The surface this binder covers has two main parts: a strand with backbone available for pairing, and a helical face beside it, where charged side chains mix with hydrophobic ones. It belongs to a DUF4019 domain-containing protein from Flavobacteriales. Every structure and binding effect described here is computed, not measured at the bench.

The target, possibly one domain of the full protein: MKKFIIILFGLLLFNNLLAQKHTTKYITEANKIGLEWWNQVNTSEYQKAYNLLSDILKTRFTFNSWKKQISLLMDEYGTFENRSVIDTYFMSEIEGLEDGFYVVIKYRSEYTKTKNHTENLLLKQNDNLKWEIFDFNYEFQNIEVPEKL

The starting design, a 70-residue minibinder: MLTELEKLVKRLAEKFKKLAEDSDDDDDDDFEAYLYGAPPTYVERDENGNIIRAFYSWFPNPDYIDFLLQ

A model of the two together, with the target as the first chain:
């Protein structure tokens, strides 16, 4: 009697597992690009890091303008010490931004001159299904970082 | 006396302002339109007026910023 209900429930669970697999793939791919980008920024490979920016950012900033601003920020931060991923999100849309798939990566970072601040990357998938840096944002706050969150 | 966070916010604002003022006019006419660090995109203060959160973004869209601050 309940066999059709069990089969339908099983199909719904299977579809949910497939959606999670796709989200996990996107986050994994975007996280590799985010780590590559930060490594380039933190080792002053600014041309390589600029090349990973989305076209909208390359239109908004020339290489020279972007390099001046990011290097000023890195000089204020000091020497890089460590970074850890706090959280990642996949978003199929973000209100206020152009249509597309996005991954947000939140980092906690430490440098010799600045401690315990959040660095976020926003990556967007382009038409060739590759992940590009769409925004970098950073935050300073006096909130203690939870050890397990 | 200023907190370390307030000192940082003010120092960044001064440095980015100087960067924009000292830019070579030949190459960077658009530079001043898209400054980071001066001022913060979002600031949160406690009931005493102390800055407890300063947030900076390349995209100052309010809906996007609200999403990120959650």

The binder's second strand pairs with the target from Tyr138 to Asn142. Its first two helices lie along the helical face, the loop carrying its Trp58 sits against target Phe61 and Trp66, and its third helix reaches target Met91 and Leu97. Each round changes the incumbent, the best design so far.

Round 1 combines D28E in the second helix with F55M in the pairing strand, and predicted affinity comes out about even. Asp28 had a hydrogen bond to target Asn64 and a salt bridge to Lys68, while Glu28 finds no steady partner. Met55 keeps the old ring's contact with target Glu139 but not Asn137. These contacts seem dispensable, though the starting design stays.

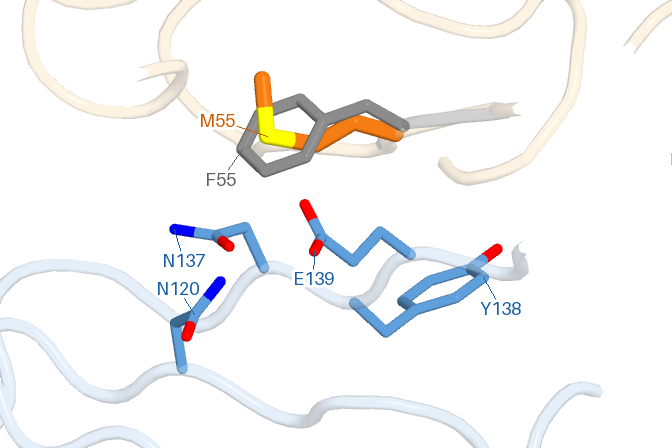
F55M near target Asn137 and Glu139, with the old side chain in gray, the new one in orange and target residues in blue. Throughout, dashed lines are the polar contacts of just the one model drawn; the text goes by what most predictions agree on, which may be fewer bonds.

Round 2 tries G37L in the second helix, and the variant is predicted to outperform the incumbent. Glycine only grazed target Tyr138, whereas leucine rests against Gln69, and binder Asp30 and Ala33 gain contacts with target Ser65 and Phe61. Leucine probably both adds buried surface and steadies the helix. G37L is carried forward.

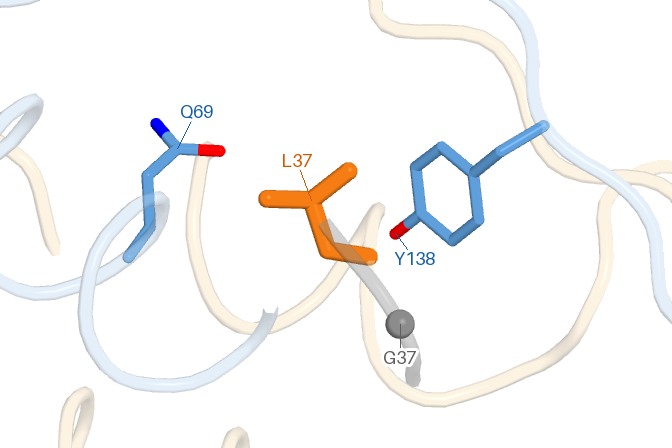
G37L with target Gln69 and Tyr138, the old binder overlaid on the new pose.

In round 3, R53N sharply loosens predicted binding. From the pairing strand, Arg53 lay along target Glu139 and Gln141 and formed a salt bridge with Glu139. Short, neutral asparagine hardly reaches the target, which suggests that length and positive charge matter here.

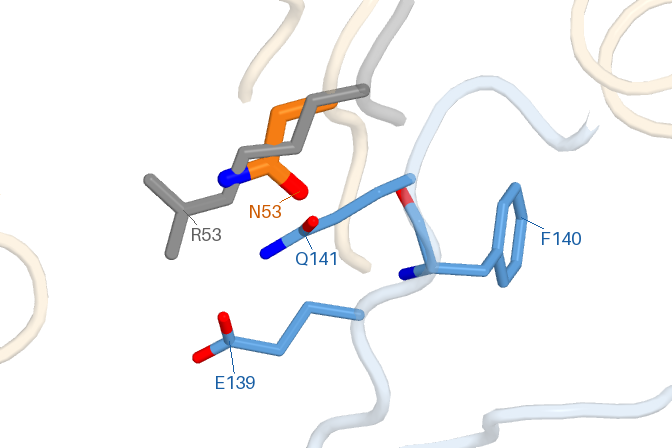
R53N with target Glu139, Phe140 and Gln141.

With Y34F in round 4, the modelled complex seems more loosely bound. The second helix loses Tyr34's hydrogen bond to the backbone of target Ser65, and the phenylalanine lies against Gln69 instead. Binder Trp58 and Phe59 also lose backbone hydrogen bonds to the target, so the cost may go beyond the missing hydroxyl.

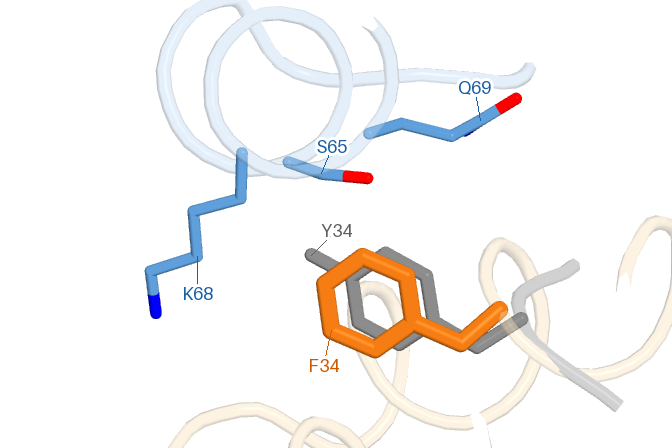
Y34F with target Ser65, Lys68 and Gln69.

Round 5 tests I52T in the pairing strand, and predicted affinity falls behind. Both residues pair with target Asn142 through the backbone, so local contacts don't explain the drop. Farther off, binder Asp30 and Tyr34 lose their packing against target Ser65.

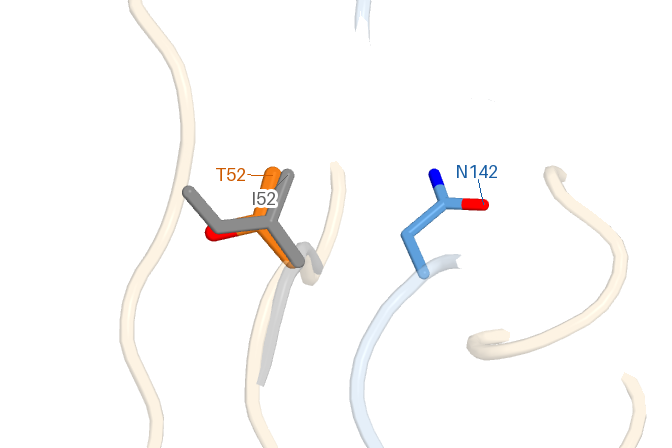
I52T beside target Asn142.

Round 6 makes Y56K, and the incumbent is expected to be much the better binder. Tyr56, in the pairing strand, lay against target Tyr138 and Phe140. Lysine keeps the backbone pairing and the Tyr138 contact but loses Phe140. A flexible, charged chain is probably a poor substitute for a ring in this aromatic patch.

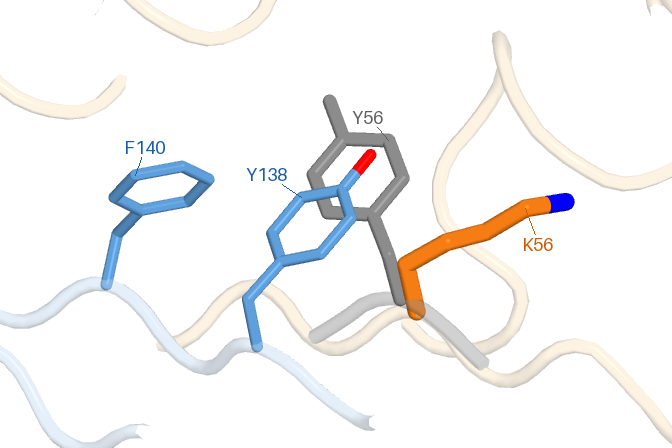
Y56K with target Tyr138 and Phe140.

In round 7, F59L in the loop after the strand tightens predicted binding. Phenylalanine touched target Ile56, Leu97 and Asp135. Leucine sits against Phe134 and Asp135 and keeps the backbone hydrogen bond to Asp135, while binder Pro60 gains contact with target Arg60. The smaller hydrophobic side chain may let the loop settle better. The incumbent now carries G37L and F59L.

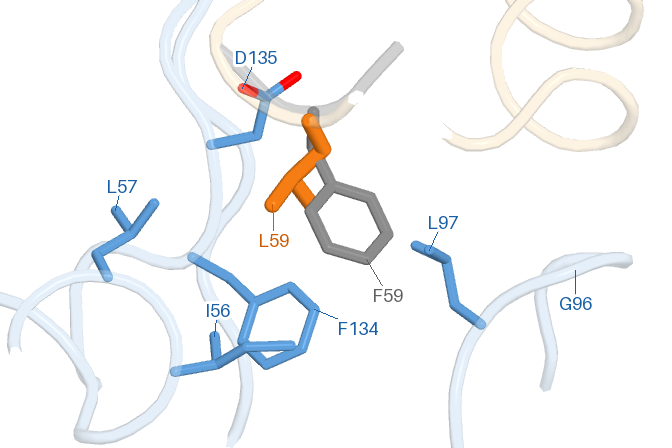
F59L with target Ile56, Leu97, Phe134 and Asp135.

Round 8 revisits I52T on this background, and the modelled complex seems about as tightly bound as before. Ile52 now only brushes the target's strand, and Thr52 restores the backbone pairing with Asn142 to no clear benefit. Isoleucine stays.

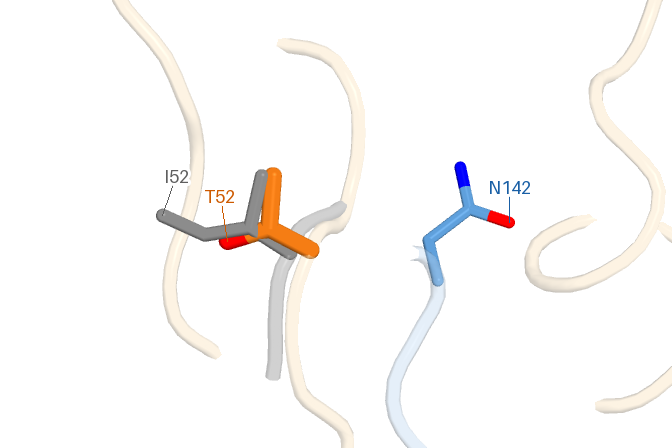
I52T and target Asn142.

Round 9 pairs K15H in the first helix with R53E, and predicted affinity comes out far behind. No reliable pose emerges, so the new contacts are unknown. Lys15 and Arg53 formed salt bridges with target Glu76 and Glu139, respectively. Histidine is mostly neutral and glutamate would face a like charge, so either change could be responsible.

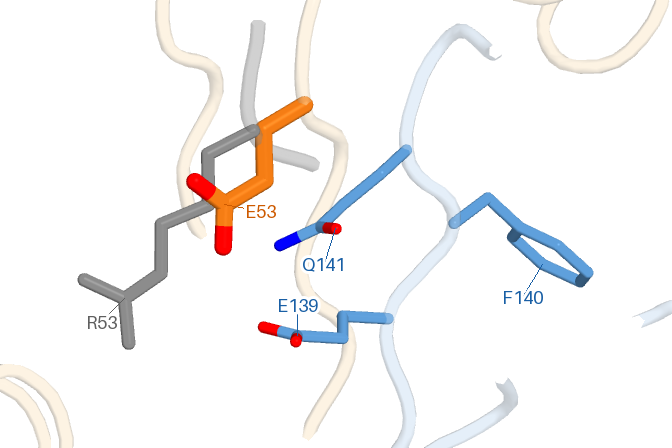
R53E with target Glu139, Phe140 and Gln141.

Round 10 tries Y56N, which is predicted to leave the incumbent far ahead. The model cannot place this binder with confidence. As with lysine, the likely problem is losing the ring that covered target Tyr138 and Phe140.

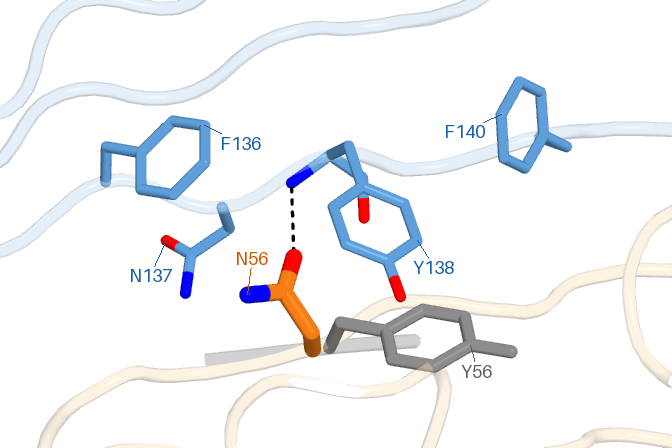
Y56N with target Phe136, Tyr138 and Phe140.

In round 11, A54K greatly weakens predicted binding. Ala54 pairs with the backbone of target Phe140, and the lysine variant has no dependable pose. Alternation along the strand should put this side chain on the same face as binder Tyr56, where there may be little room for a long, charged residue.

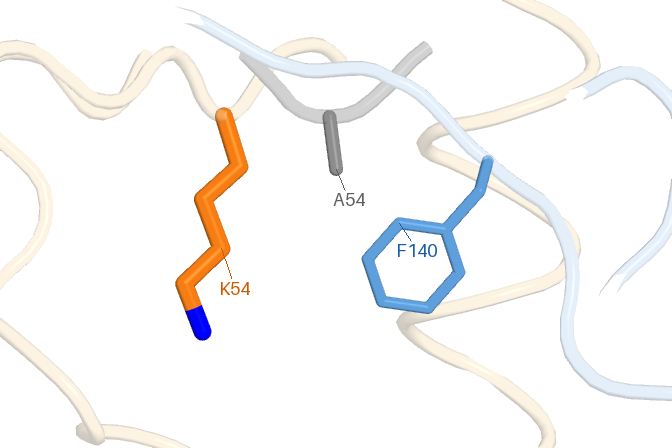
A54K beside target Phe140.

With A54V in round 12, the modelled complex seems roughly as tight as the incumbent. The backbone pairing with target Phe140 survives, and valine, compact and well suited to strands, appears to fit. Alanine is kept.

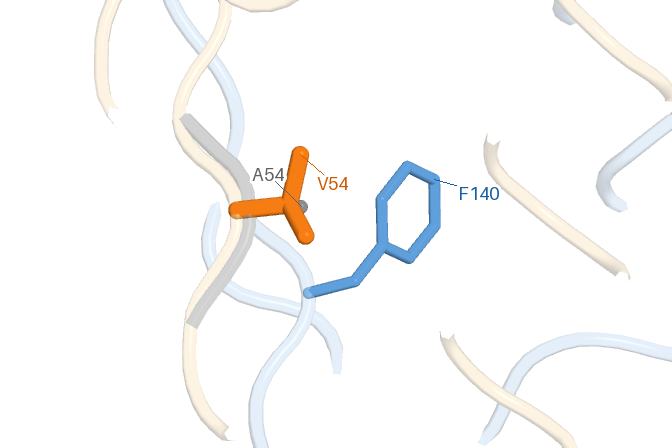
A54V beside target Phe140.

Round 13 combines L37G with I52T, and predicted affinity comes out behind. Thr52 pairs with and rests against target Asn142, but Gly37 gives up the Gln69 contact, and binder Asp30 and Tyr34 lose contacts with target Ser65. Since I52T alone was about neutral on this incumbent, the missing leucine is the likelier cause.

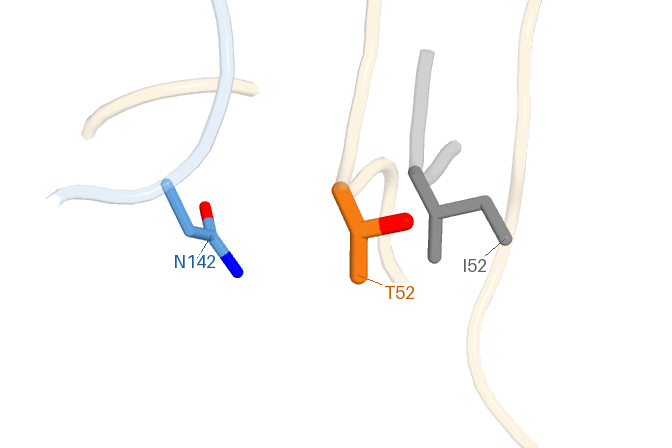
I52T next to target Asn142.

Round 14 brings F16L in the first helix and F67L in the third, and the incumbent is expected to bind far better. Leu16 keeps target Leu72 but loses Gln69. Leu67 keeps target Met91 and trades Ile94 for Tyr89. Smaller side chains may fill these sites less well, though the two effects can't be separated.

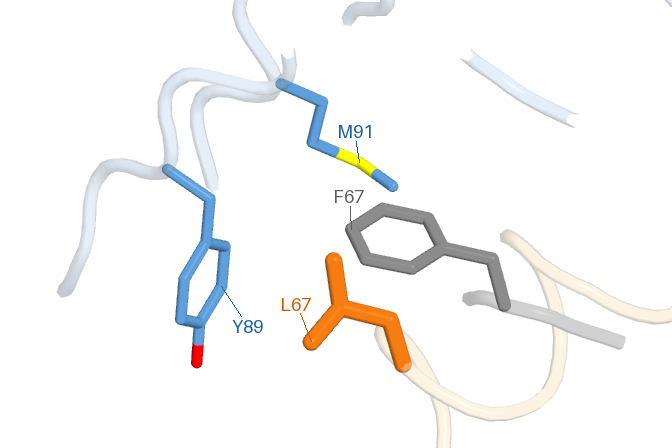
F67L with target Tyr89 and Met91, the old binder overlaid on the new pose.

In round 15, A54F loosens predicted binding by a wide margin. The new ring keeps the backbone pairing and adds packing against target Phe140, but binder Tyr56 loses its own contact with that residue. Taken with lysine and valine, this suggests a site with room only for small side chains.

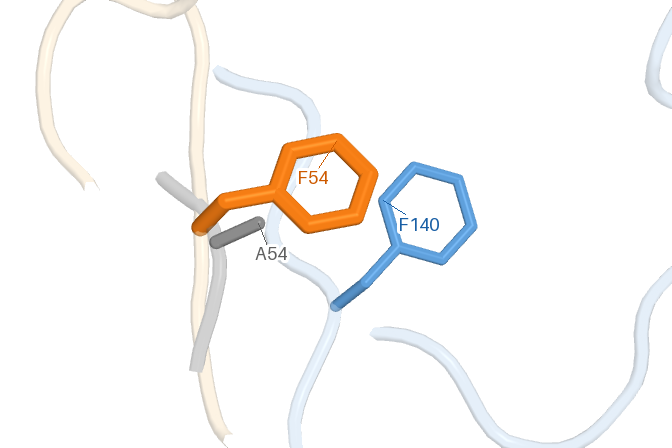
A54F beside target Phe140.

With L8F in round 16, the modelled complex seems looser. In the first helix, phenylalanine keeps leucine's contacts with target Glu76 and Phe140 and also reaches Ile143. However, binder Arg11 stops packing against Glu76, and Leu12 against Phe140, so the extra bulk may crowd out its neighbours.

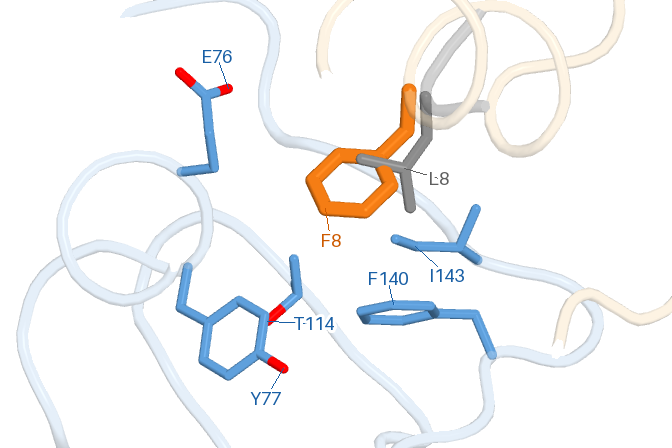
L8F with target Glu76, Phe140 and Ile143.

Round 17 joins D30E to F55Q, and predicted affinity trails the incumbent's. Glu30, in the second helix, still touches target Ser65 but lacks aspartate's hydrogen bond to it. Gln55 gains a hydrogen bond to target Glu139 and loses Asn137. Met55 lost Asn137 too without evident cost, so that alone is an unlikely explanation, and neither change can be singled out.

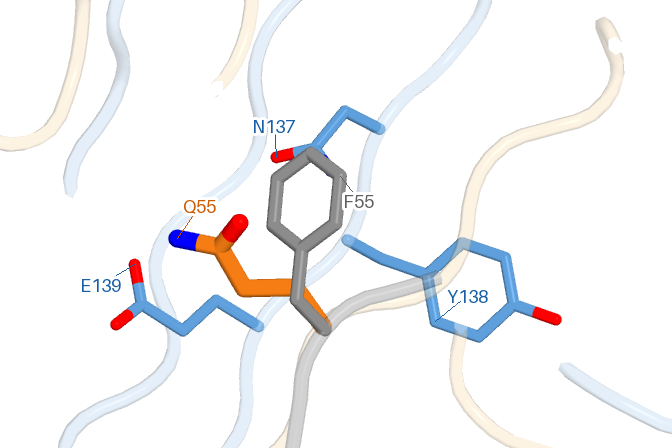
F55Q with target Asn137, Tyr138 and Glu139.

Round 18 makes D29R and Y34F in the second helix, and the variant is predicted to outperform the incumbent. Asp29 had no stable contact, while Arg29 reaches the backbone of target Thr59 with a hydrogen bond. Phe34 adds target Lys68 to tyrosine's contacts with Ser65 and Gln69, and binder Asp30 gains a hydrogen bond to target Thr62. Y34F alone hurt earlier, when Tyr34 had a hydrogen bond to lose, so the gain could reflect the arginine, the altered background or the pairing. Both changes are kept.

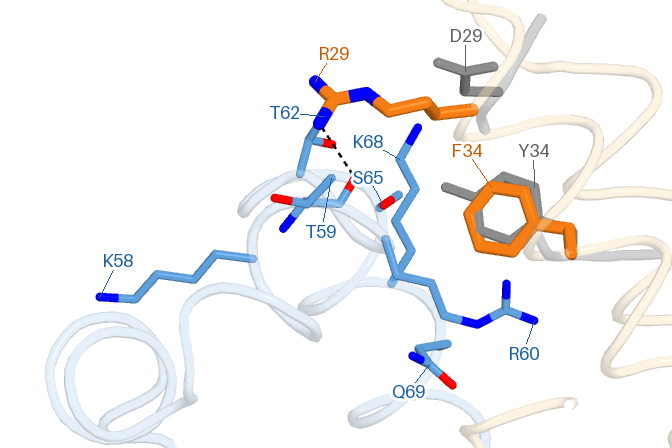
Y34F and D29R with target Thr59, Thr62, Ser65, Lys68 and Gln69.

In round 19, D24K leaves predicted binding essentially unchanged. Neither residue at this loop position holds a contact with the target, which probably explains why reversing the charge matters so little. Asp24 stays.

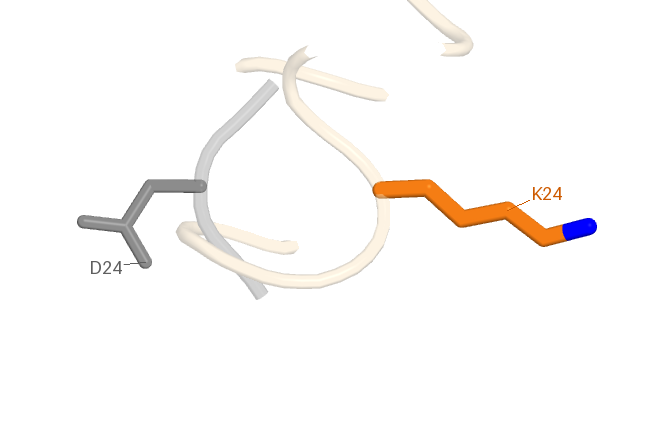
D24K, the old binder overlaid on the new pose, with no target residue close enough to draw.

The best design overall is the one from round 18, carrying D29R, Y34F, G37L and F59L. It has a confidently modelled interface and is predicted to bind far better than the starting design.

Its sequence: MLTELEKLVKRLAEKFKKLAEDSDDDDDRDFEAFLYLAPPTYVERDENGNIIRAFYSWLPNPDYIDFLLQ

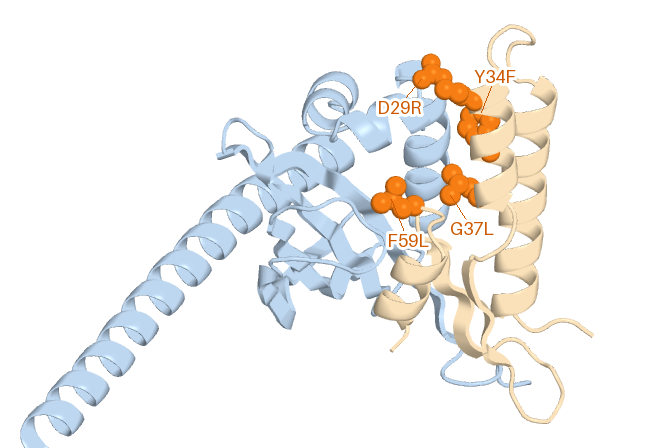
The whole final complex, with the target in pale blue, the binder in pale orange and side chains that differ from the start as orange spheres.

So what does this target want from a binder? Along its Tyr138 to Asn142 strand, the predictions favor backbone pairing supported by a long, positive side chain at binder position 53 for target Glu139, a small one at 54, and an aromatic ring at 56 against target Tyr138 and Phe140. In the following loop, leucine is favored over phenylalanine at 59, next to a Trp58 that is extensively packed but was never varied.

On the helical face, they favor leucine at binder position 37 against target Phe61 and Gln69, leucine at 8 against target Phe140, and Arg29 together with Phe34. Binder Lys15, Phe16, Asp30 and Phe67 are sensible to keep, though they were only changed in pairs. The things to avoid are bulk at 8 or 54, glycine at 37, a short or acidic residue at 53, and lysine or asparagine in place of the ring at 56. An added contact is of little use if it costs neighbouring residues theirs.